The target was an HTH cro/C1-type domain-containing protein.

Target sequence: MSQQHRKWNELVKERIEKRGWSQTDLAIVVGVSPSTITQLFKDGKGSDDLKLRINKKLRINEPWEKFED

Starting antibody Fv, numbered sequentially along each chain: VH: QVQLVQSGAEVKKPGASVKVSCKGSGYTIANRAIHWVRQAPGQRLEWIGEIDPKDGSTRYNQKFKGRVTLTVDISASTAYMELSSLRSEDTAVYYCARATSLIPLLEIWGQGTLVTVSS VL: DVVMTQSPLSLPVTPGEPASISCRSSQSLPKRYGLPLLNWYLQKPGQSPQLLIYGASIRESGVPDRFSGSGSGTDFTLKISRVEAEDVGVYYCMQSSQYPFTFGQGTKVEIK

Predicted structure:
Amino acid sequence: MSQQHRKWNELVKERIEKRGWSQTDLAIVVGVSPSTITQLFKDGKGSDDLKLRINKKLRINEPWEKFED
Amino acid sequence: QVQLVQSGAEVKKPGASVKVSCKGSGYTIANRAIHWVRQAPGQRLEWIGEIDPKDGSTRYNQKFKGRVTLTVDISASTAYMELSSLRSEDTAVYYCARATSLIPLLEIWGQGTLVTVSS
Amino acid sequence: DVVMTQSPLSLPVTPGEPASISCRSSQSLPKRYGLPLLNWYLQKPGQSPQLLIYGASIRESGVPDRFSGSGSGTDFTLKISRVEAEDVGVYYCMQSSQYPFTFGQGTKVEIK
């Protein structure tokens, strides 16, 4: 899993925690199974569409390039 | 990792009170409701109530007729359940559990606290 | 209060065989986010309950796919396609659509 994806995961986890959401709550909001969210965070697996839906729901506007370093 | 760790077993006499603690780690306790559930020996699980730590609001199972009080100490990351006027039928294992927010799923459970009420 | 009724209450199984547990609610369970608020828990011997299934049919993360749930309205079912030794314990359905939240009596699954 890339460093870029790990940084995105951290931002996603921060944003759901700020909302008081579990990963299960995120799965409900974006309409996927909880294991889909687990695989996304653990293995970096997931469609670009899923990542865009997550970004939209959590108001993550940073371009993907900003997660490098 | 998210954990809920409860206080140890208690032995009480009828008419006494008990206060069980539930310490959360790995998350911000103010962000999630804590529920309490008990299980008497050989019996089904029974929901006691819930507390929202953000504003301290509570909801109780009416069965406990105002004998239960749920509180949270945010600075200690600890939820508490106090049950008063204990009876022998209150002998049970008491669990705390952390709920999800959009639907109330009890995903993370404490290890349970045995409360024995005997004379 | 919504009464949850499980059957059977005791379910001895041979390892490798399927198991099926019924749960009925005394009234229809309203949905939230398109999900009936019907959950299944397993309490293994000496342990706290663990969430297996929520929304009648959705497996919690980490739950093996031999567990499946189905149902709507008042009738719900948990199935284990191939029972393993670690599946022994007491299974509870729970409704969280109306206060107070209520559990079924439990179904004790054990190896015969």
């Amino acid at each position: 899993m890339s460093q870029q994806h790990r940084k995105w995961n951290e931002l996603v986890k921060e944003r759901i925690e700020k909302r008081g959401w579990s990963q299960t709550d995120l799965a409900i909001v974006v309409g996927v199974s909880p294991s889909t969210i687990t695989q996304l965070f653990k293995d970096g697996k997931g469609s670009d569409d899923l990542k865009l839906r997550i970004n939209k729901k959590l108001r993550i506007n940073e371009p993907w390039e900003k997660f490098e370093d | 990792q998210v954990q809920l760790v409860q206080s140890g077993a208690e032995v009480k006499k009828p008419g006494a009170s008990v206060k069980v603690s539930c310490k959360g780690s790995g998350y911000t306790i103010a962000n999630r409701a804590i529920h309490w559930v008990r299980q008497a020996p050989g019996q089904r699980l029974e929901w006691i109530g819930e507390i929202d730590p953000k504003d301290g609001s509570t909801r109780y199972n009416q069965k406990f007729k105002g004998r239960v009080t749920l509180t949270v100490d945010i600075s200690a990351s600890t939820a508490y359940m106090e049950l008063s006027s204990l009876r022998s039928e209150d002998t049970a294992v008491y669990y705390c559990a952390r709920a999800t927010s959009l639907i109330p799923l009890l995903e993370i459970w404490g290890q349970g606290t045995l409360v024995t009420v005997s004379s | 209060d919504v009464v949850m009724t499980q059957s059977p209450l005791s379910l001895p199984v041979t390892p490798g065989e399927p198991a099926s547990i019924s749960c009925r609610s005394s009234q229809s369970l309203p949905k939230r986010y398109g999900l009936p608020l019907l959950n299944w828990y397993l309490q293994k011997p000496g342990q706290s309950p663990q969430l297996l299934i929520y929304g009648a049919s959705i497996r919690e993360s980490g739950v093996p796919d031999r567990f499946s749930g189905s149902g709507s309205g008042t009738d719900f079912t948990l199935k284990i396609s191939r029972v393993e030794a670690e599946d022994v314990g007491v299974y509870y359905c729970m409704q969280s659509s109306q206060y107070p939240f209520t559990f079924g009596q439990g179904t004790k699954v054990e190896i015969k």

All structures and effects on binding were predicted by computer, and none was measured.

## Variant 1: heavy 107 and light 33

The first variant combined heavy E107→I / light Y33→L. In the starting design, which served as the first parent, the glutamate in CDR-H3 hydrogen-bonded to target T24, and the tyrosine in CDR-L1 rested against target I28. No appreciable effect on affinity was expected, and the parent was kept.

Heavy I107 only grazed target S22, and light L33 only grazed target I28. Heavy R32 also lost its hydrogen bonds to the backbone of target G20 and W21. The contacts did not explain why these losses cost so little.

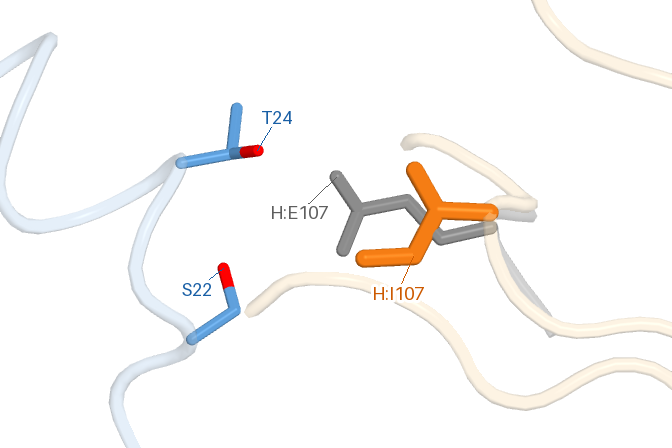
Heavy E107→I near target S22 and T24, with the old side chain gray, the new one orange and target residues blue. Only one of the repeated predictions is pictured each time, with dashes for its possible hydrogen bonds; the text goes by what most predictions agree on, which may be fewer bonds.

## Variant 2: heavy 32

Heavy R32→H replaced a CDR-H1 arginine that lay along the target loop of G20, W21 and S22, hydrogen-bonding to the backbone of the first two. The replacement made predicted binding stronger, and this variant became the parent.

The histidine stayed against target G20 and W21 and formed a hydrogen bond to target E17, against which heavy T28 now settled too. Heavy N31 lost its bond to the E17 side chain, and heavy S101 its bond to target G20. The compact ring probably suited this junction of helix and loop better than a long, flexible arginine.

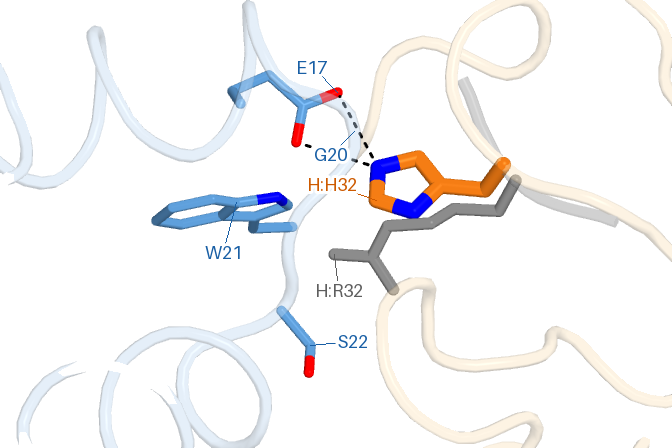
Heavy R32→H beside target E17, G20, W21 and S22.

## Variant 3: heavy 27 and light 59

Heavy Y27→H / light R59→I changed two peripheral residues, which brushed target E17 from CDR-H1 and target P34 from CDR-L2, respectively. Relative to the parent, the pair kept computed affinity near baseline and was not adopted.

Heavy H27 had no lasting contact, while light I59 still brushed target P34. Heavy T28 let go of target E17 as heavy N31 regained a hydrogen bond to it, perhaps in compensation.

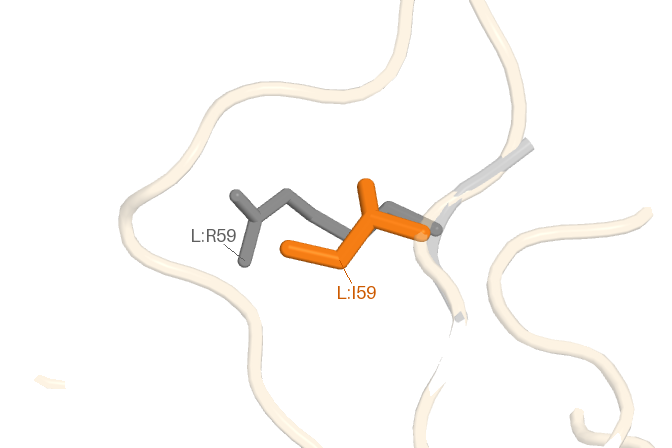
Light R59→I, with no target residue near enough to be drawn.

## Variant 4: light 54

Light Y54→L altered a framework tyrosine that lay across target T24, I28 and P34. The predicted effect on affinity was negligible, so the tyrosine stayed.

Leucine made only glancing contact with those residues, but heavy T100 gained contact with target D25, and heavy L102 with target W21. A smaller hydrophobic side chain seemed adequate, possibly because CDR-H3 took up the slack.

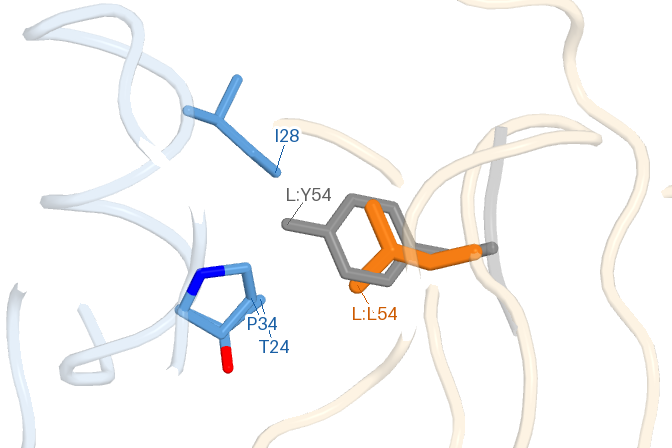
Light Y54→L facing target T24, I28 and P34.

## Variant 5: light 60

Light E60→M replaced a CDR-L2 glutamate that hydrogen-bonded to target T24. It made modelled binding much stronger and was carried forward.

Methionine touched target T24 and P34 only lightly, while heavy T100 closed against target T24 and heavy L102 against target W21. A carboxylate must shed water to enter an interface, and a hydrogen bond does not always repay that cost. An uncharged side chain plausibly removed this penalty and let CDR-H3 sit more snugly.

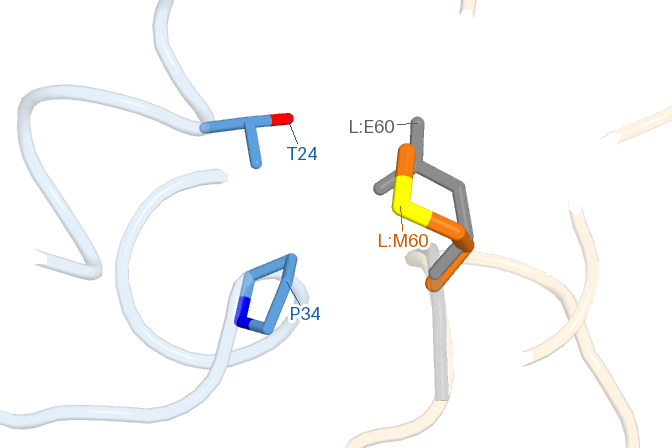
Light E60→M near target T24 and P34.

## Variant 6: heavy 101

Heavy S101→D changed a CDR-H3 serine whose backbone hydrogen-bonded to target D25. Compared with the parent, it sharply lowered predicted affinity and was dropped.

The backbone bond survived, and the aspartate even added contact with target W21. However, it also brought a negative charge close to target D25. Repulsion, or the cost of burying that charge, probably outweighed the added contact.

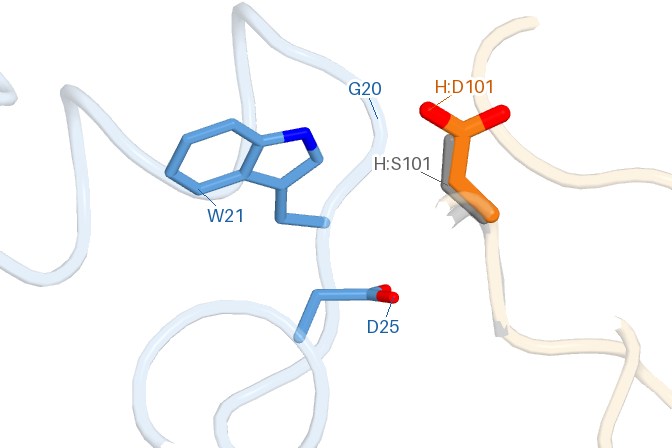
Heavy S101→D beside target G20, W21 and D25.

## Variant 7: light 54

Light Y54→D put aspartate in place of the tyrosine spanning target T24, I28 and P34. Its computed effect on affinity was strongly detrimental, and the parent was retained.

The complex could not be modelled reliably, so the new contacts were unknown. Since leucine had been tolerated in an earlier parent, the likely problem was a short, charged group facing a largely nonpolar patch, more than the loss of the ring.

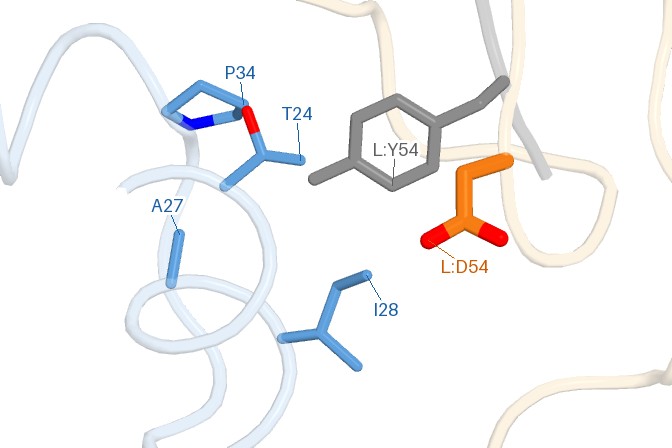
Light Y54→D with target T24, A27, I28 and P34.

## Variant 8: heavy 101

Heavy S101→A removed the hydroxyl from the serine that held target D25 through its backbone. Predicted binding was essentially no different, and serine was kept.

Alanine made the same backbone bond, so the hydroxyl appeared dispensable. Taken with the aspartate variant, this suggested a preference for a small, uncharged residue.

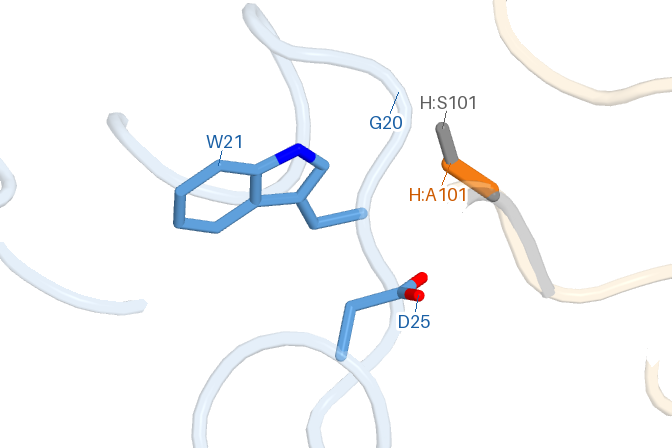
Heavy S101→A beside target G20, W21 and D25.

## Variant 9: light 59

Light R59→N replaced the arginine that skimmed target P34. Expected affinity stayed at about the parent's level, and the replacement was not adopted.

Asparagine skimmed the proline just as arginine and isoleucine had, suggesting that this side chain contributed little.

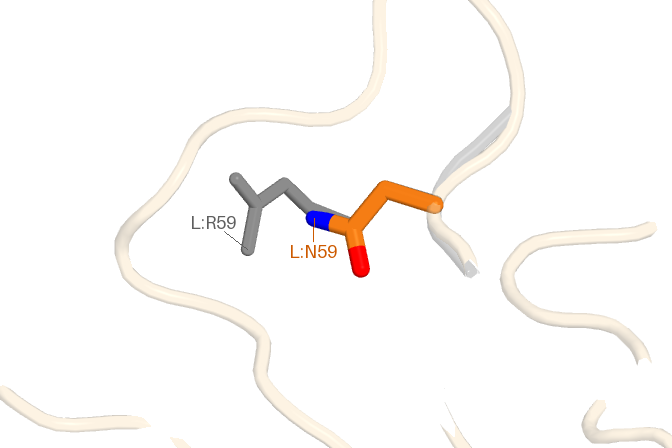
Light R59→N, with no target residue close enough to show.

## Variant 10: heavy 29

Heavy I29→F enlarged a CDR-H1 residue that had no persistent contact with the target. No real effect on affinity was predicted, and the parent stood.

Phenylalanine did not engage the target either. Belonging to a CDR does not by itself place a side chain in the interface.

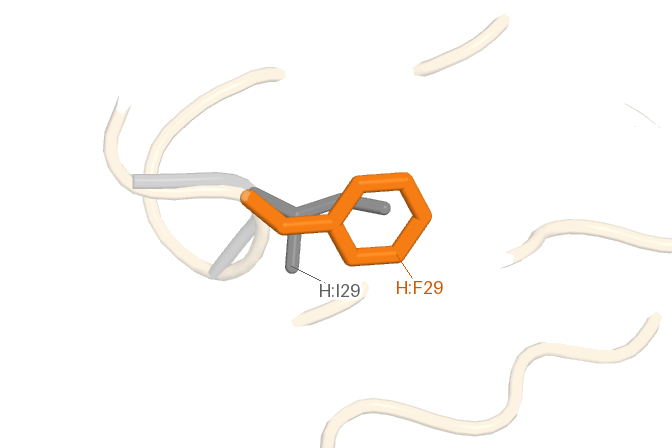
Heavy I29→F, with no target residue within drawing range.

## Variant 11: heavy 32 and 105

Heavy H32→T / heavy L105→S changed two loops at once. The histidine had bonded to target E17 and leaned on G20 and W21, while the CDR-H3 leucine had grazed target T24 and I28. The pair made predicted binding much weaker and was discarded.

No dependable bound structure emerged. Threonine may have been too short to bridge helix and loop, and serine may have removed hydrophobic support from CDR-H3, but their contributions could not be separated.

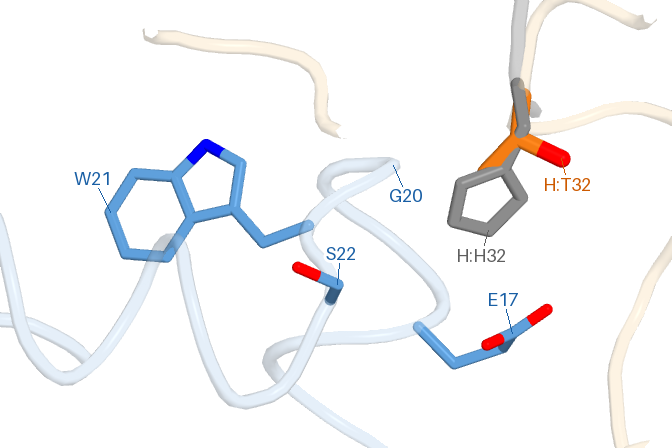
Heavy H32→T with target E17, G20, W21 and S22.

## Variant 12: heavy 107 and light 54

Heavy E107→L / light Y54→M replaced the glutamate now bonded to target S22 and T24, along with the tyrosine covering target T24, I28 and P34. Against the parent, computed affinity fell steeply, and neither replacement was kept.

The binding geometry was too uncertain to interpret. Similar hydrophobic replacements had been tolerated at each position in variants 1 and 4, though in earlier parents. Perhaps losing both partners of target T24 at once was too much.

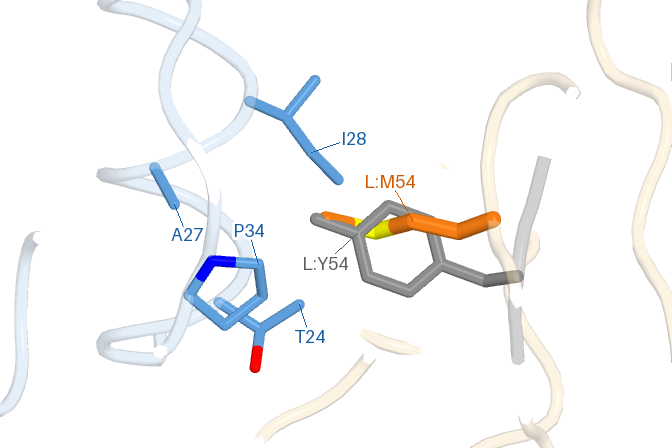
Light Y54→M with target T24, A27, I28 and P34.

## Variant 13: light 58 and 59

Light I58→D / light R59→E introduced neighbouring acids into CDR-L2, where isoleucine had pressed against target P34 and arginine had brushed it. The predicted effect on affinity was detrimental, so the pair was set aside.

Light D58 lost hold of the proline, light E59 still brushed it, and heavy T100 came away from target T24. Losing nonpolar contact at light 58 was a plausible cause, although the added negative charge at either position could have contributed.

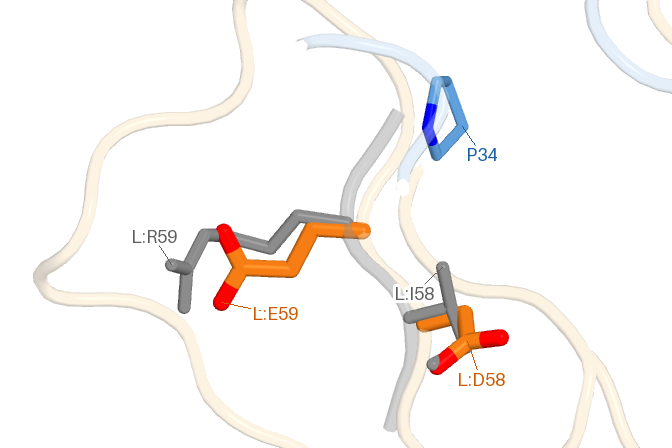
Light I58→D / light R59→E near target P34.

## Variant 14: heavy 52 and light 58

Heavy D52→K / light I58→V reversed the charge of a CDR-H2 residue with no stable target contact and shortened the isoleucine on target P34. Together they made modelled binding stronger, and both passed into the new parent.

Valine preserved the proline contact, while lysine remained without a target partner. The contacts did not account for the gain, and neither replacement could be credited alone.

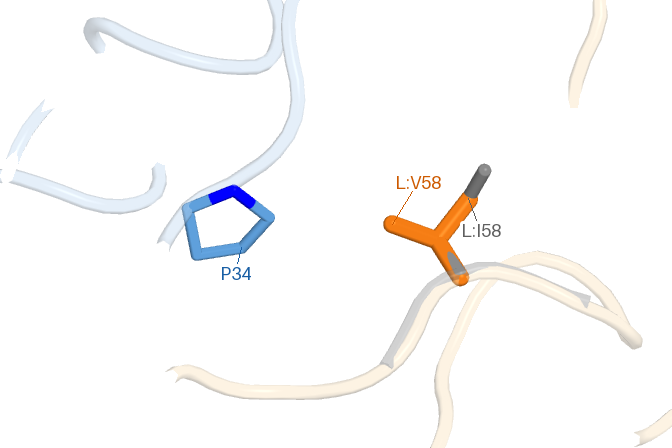
Light I58→V beside target P34.

## Variant 15: light 33

Light Y33→N replaced the CDR-L1 tyrosine resting on target I28. With the parent as the baseline, it lowered predicted affinity and was not retained.

Asparagine still reached target I28, but light L35 no longer did, and heavy L102 lost contact with target W21. Leucine had been tolerated here as part of variant 1, so nonpolar bulk may have helped to organize the surrounding side chains.

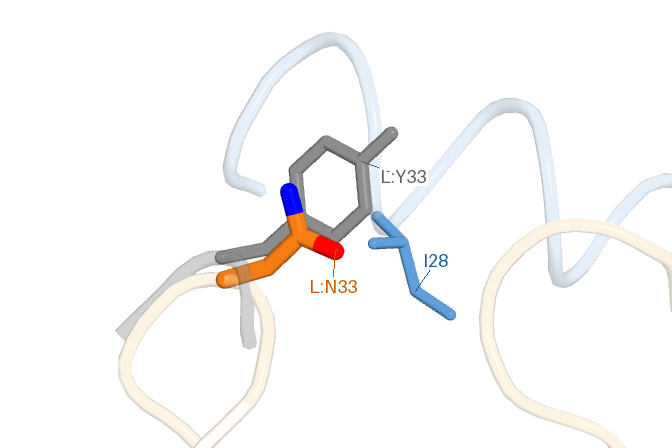
Light Y33→N beside target I28.

## Variant 16: heavy 100

Heavy T100→Y put an aromatic ring where a CDR-H3 threonine sat against target T24 and D25. The expected effect on affinity was severely detrimental, and threonine stayed.

No trustworthy arrangement of the complex was obtained. The simplest inference was crowding, since tyrosine needs far more room than threonine and this position already lay against the target.

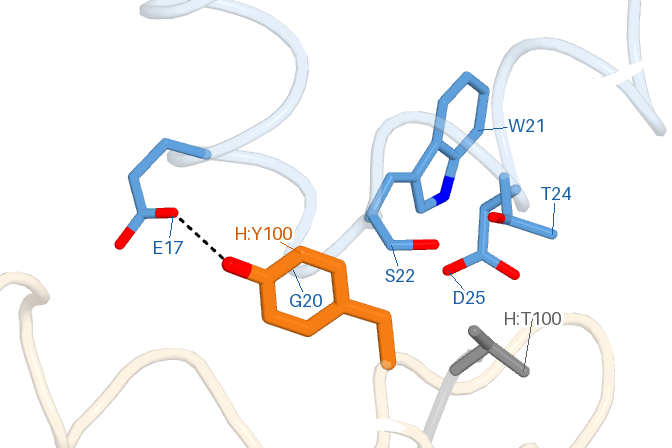
Heavy T100→Y with target E17, G20, W21, S22, T24 and D25.

## Variant 17: heavy 98 and light 35

Heavy R98→L / light L35→T replaced a CDR-H3 arginine that just reached target S22 and a CDR-L1 leucine lying against target I28. The pair made computed binding far weaker, leaving the parent unchanged.

The new contacts could not be assigned with confidence. Threonine may have thinned the hydrophobic cover over target I28, or the arginine may have been shaping CDR-H3, but neither replacement was tested alone.

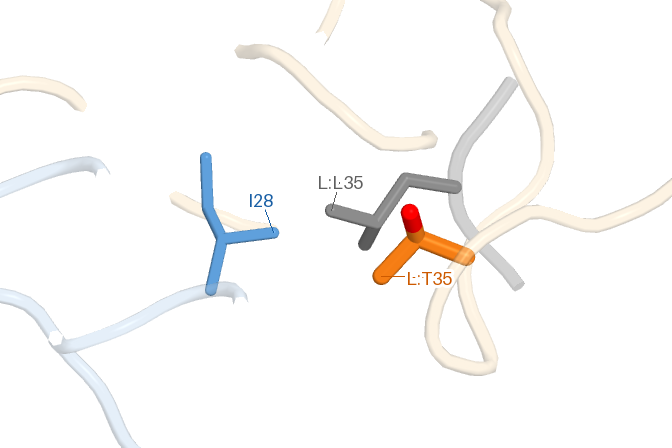
Light L35→T near target I28.

## The resulting design

The best design overall was variant 14, carrying heavy R32→H / heavy D52→K / light I58→V / light E60→M. It was predicted to bind far more strongly than the starting design, although confidence in its modelled interface was only moderate.

Final sequence: VH: QVQLVQSGAEVKKPGASVKVSCKGSGYTIANHAIHWVRQAPGQRLEWIGEIKPKDGSTRYNQKFKGRVTLTVDISASTAYMELSSLRSEDTAVYYCARATSLIPLLEIWGQGTLVTVSS VL: DVVMTQSPLSLPVTPGEPASISCRSSQSLPKRYGLPLLNWYLQKPGQSPQLLIYGASVRMSGVPDRFSGSGSGTDFTLKISRVEAEDVGVYYCMQSSQYPFTFGQGTKVEIK

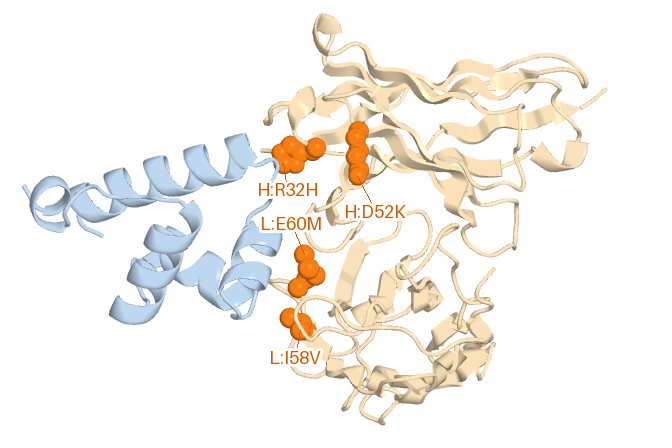
The whole final complex, with the target pale blue, the binder pale orange and side chains that differ from the start as orange spheres.

## What the predictions favored

Around target E17 and the loop from G20 to S22, the predictions favored histidine over arginine at heavy 32, with heavy T28 and N31 supplying further hydrogen bonds. Target D25 was held by the backbone of heavy 101 and 102. That arrangement went with a compact threonine at heavy 100, serine or alanine at heavy 101, and hydrophobic heavy L102 and I103 reaching target I28. Heavy E107 bonded to target S22 and T24, though an early variant managed without it.

On the light chain, the preference was mostly for nonpolar surface: Y33 and L35 over target I28, tyrosine or leucine at 54, valine or isoleucine at 58 against target P34, and especially methionine over glutamate at 60. Light S61 added a hydrogen bond to target T38.

The predictions argued against acidic side chains at heavy 101 and light 54 and 60, an acidic pair at light 58 and 59, a large ring at heavy 100, and a small polar residue at light 33. Overall, they favored close-fitting, uncharged side chains around target T24, D25, I28 and P34, even where that meant giving up a hydrogen bond.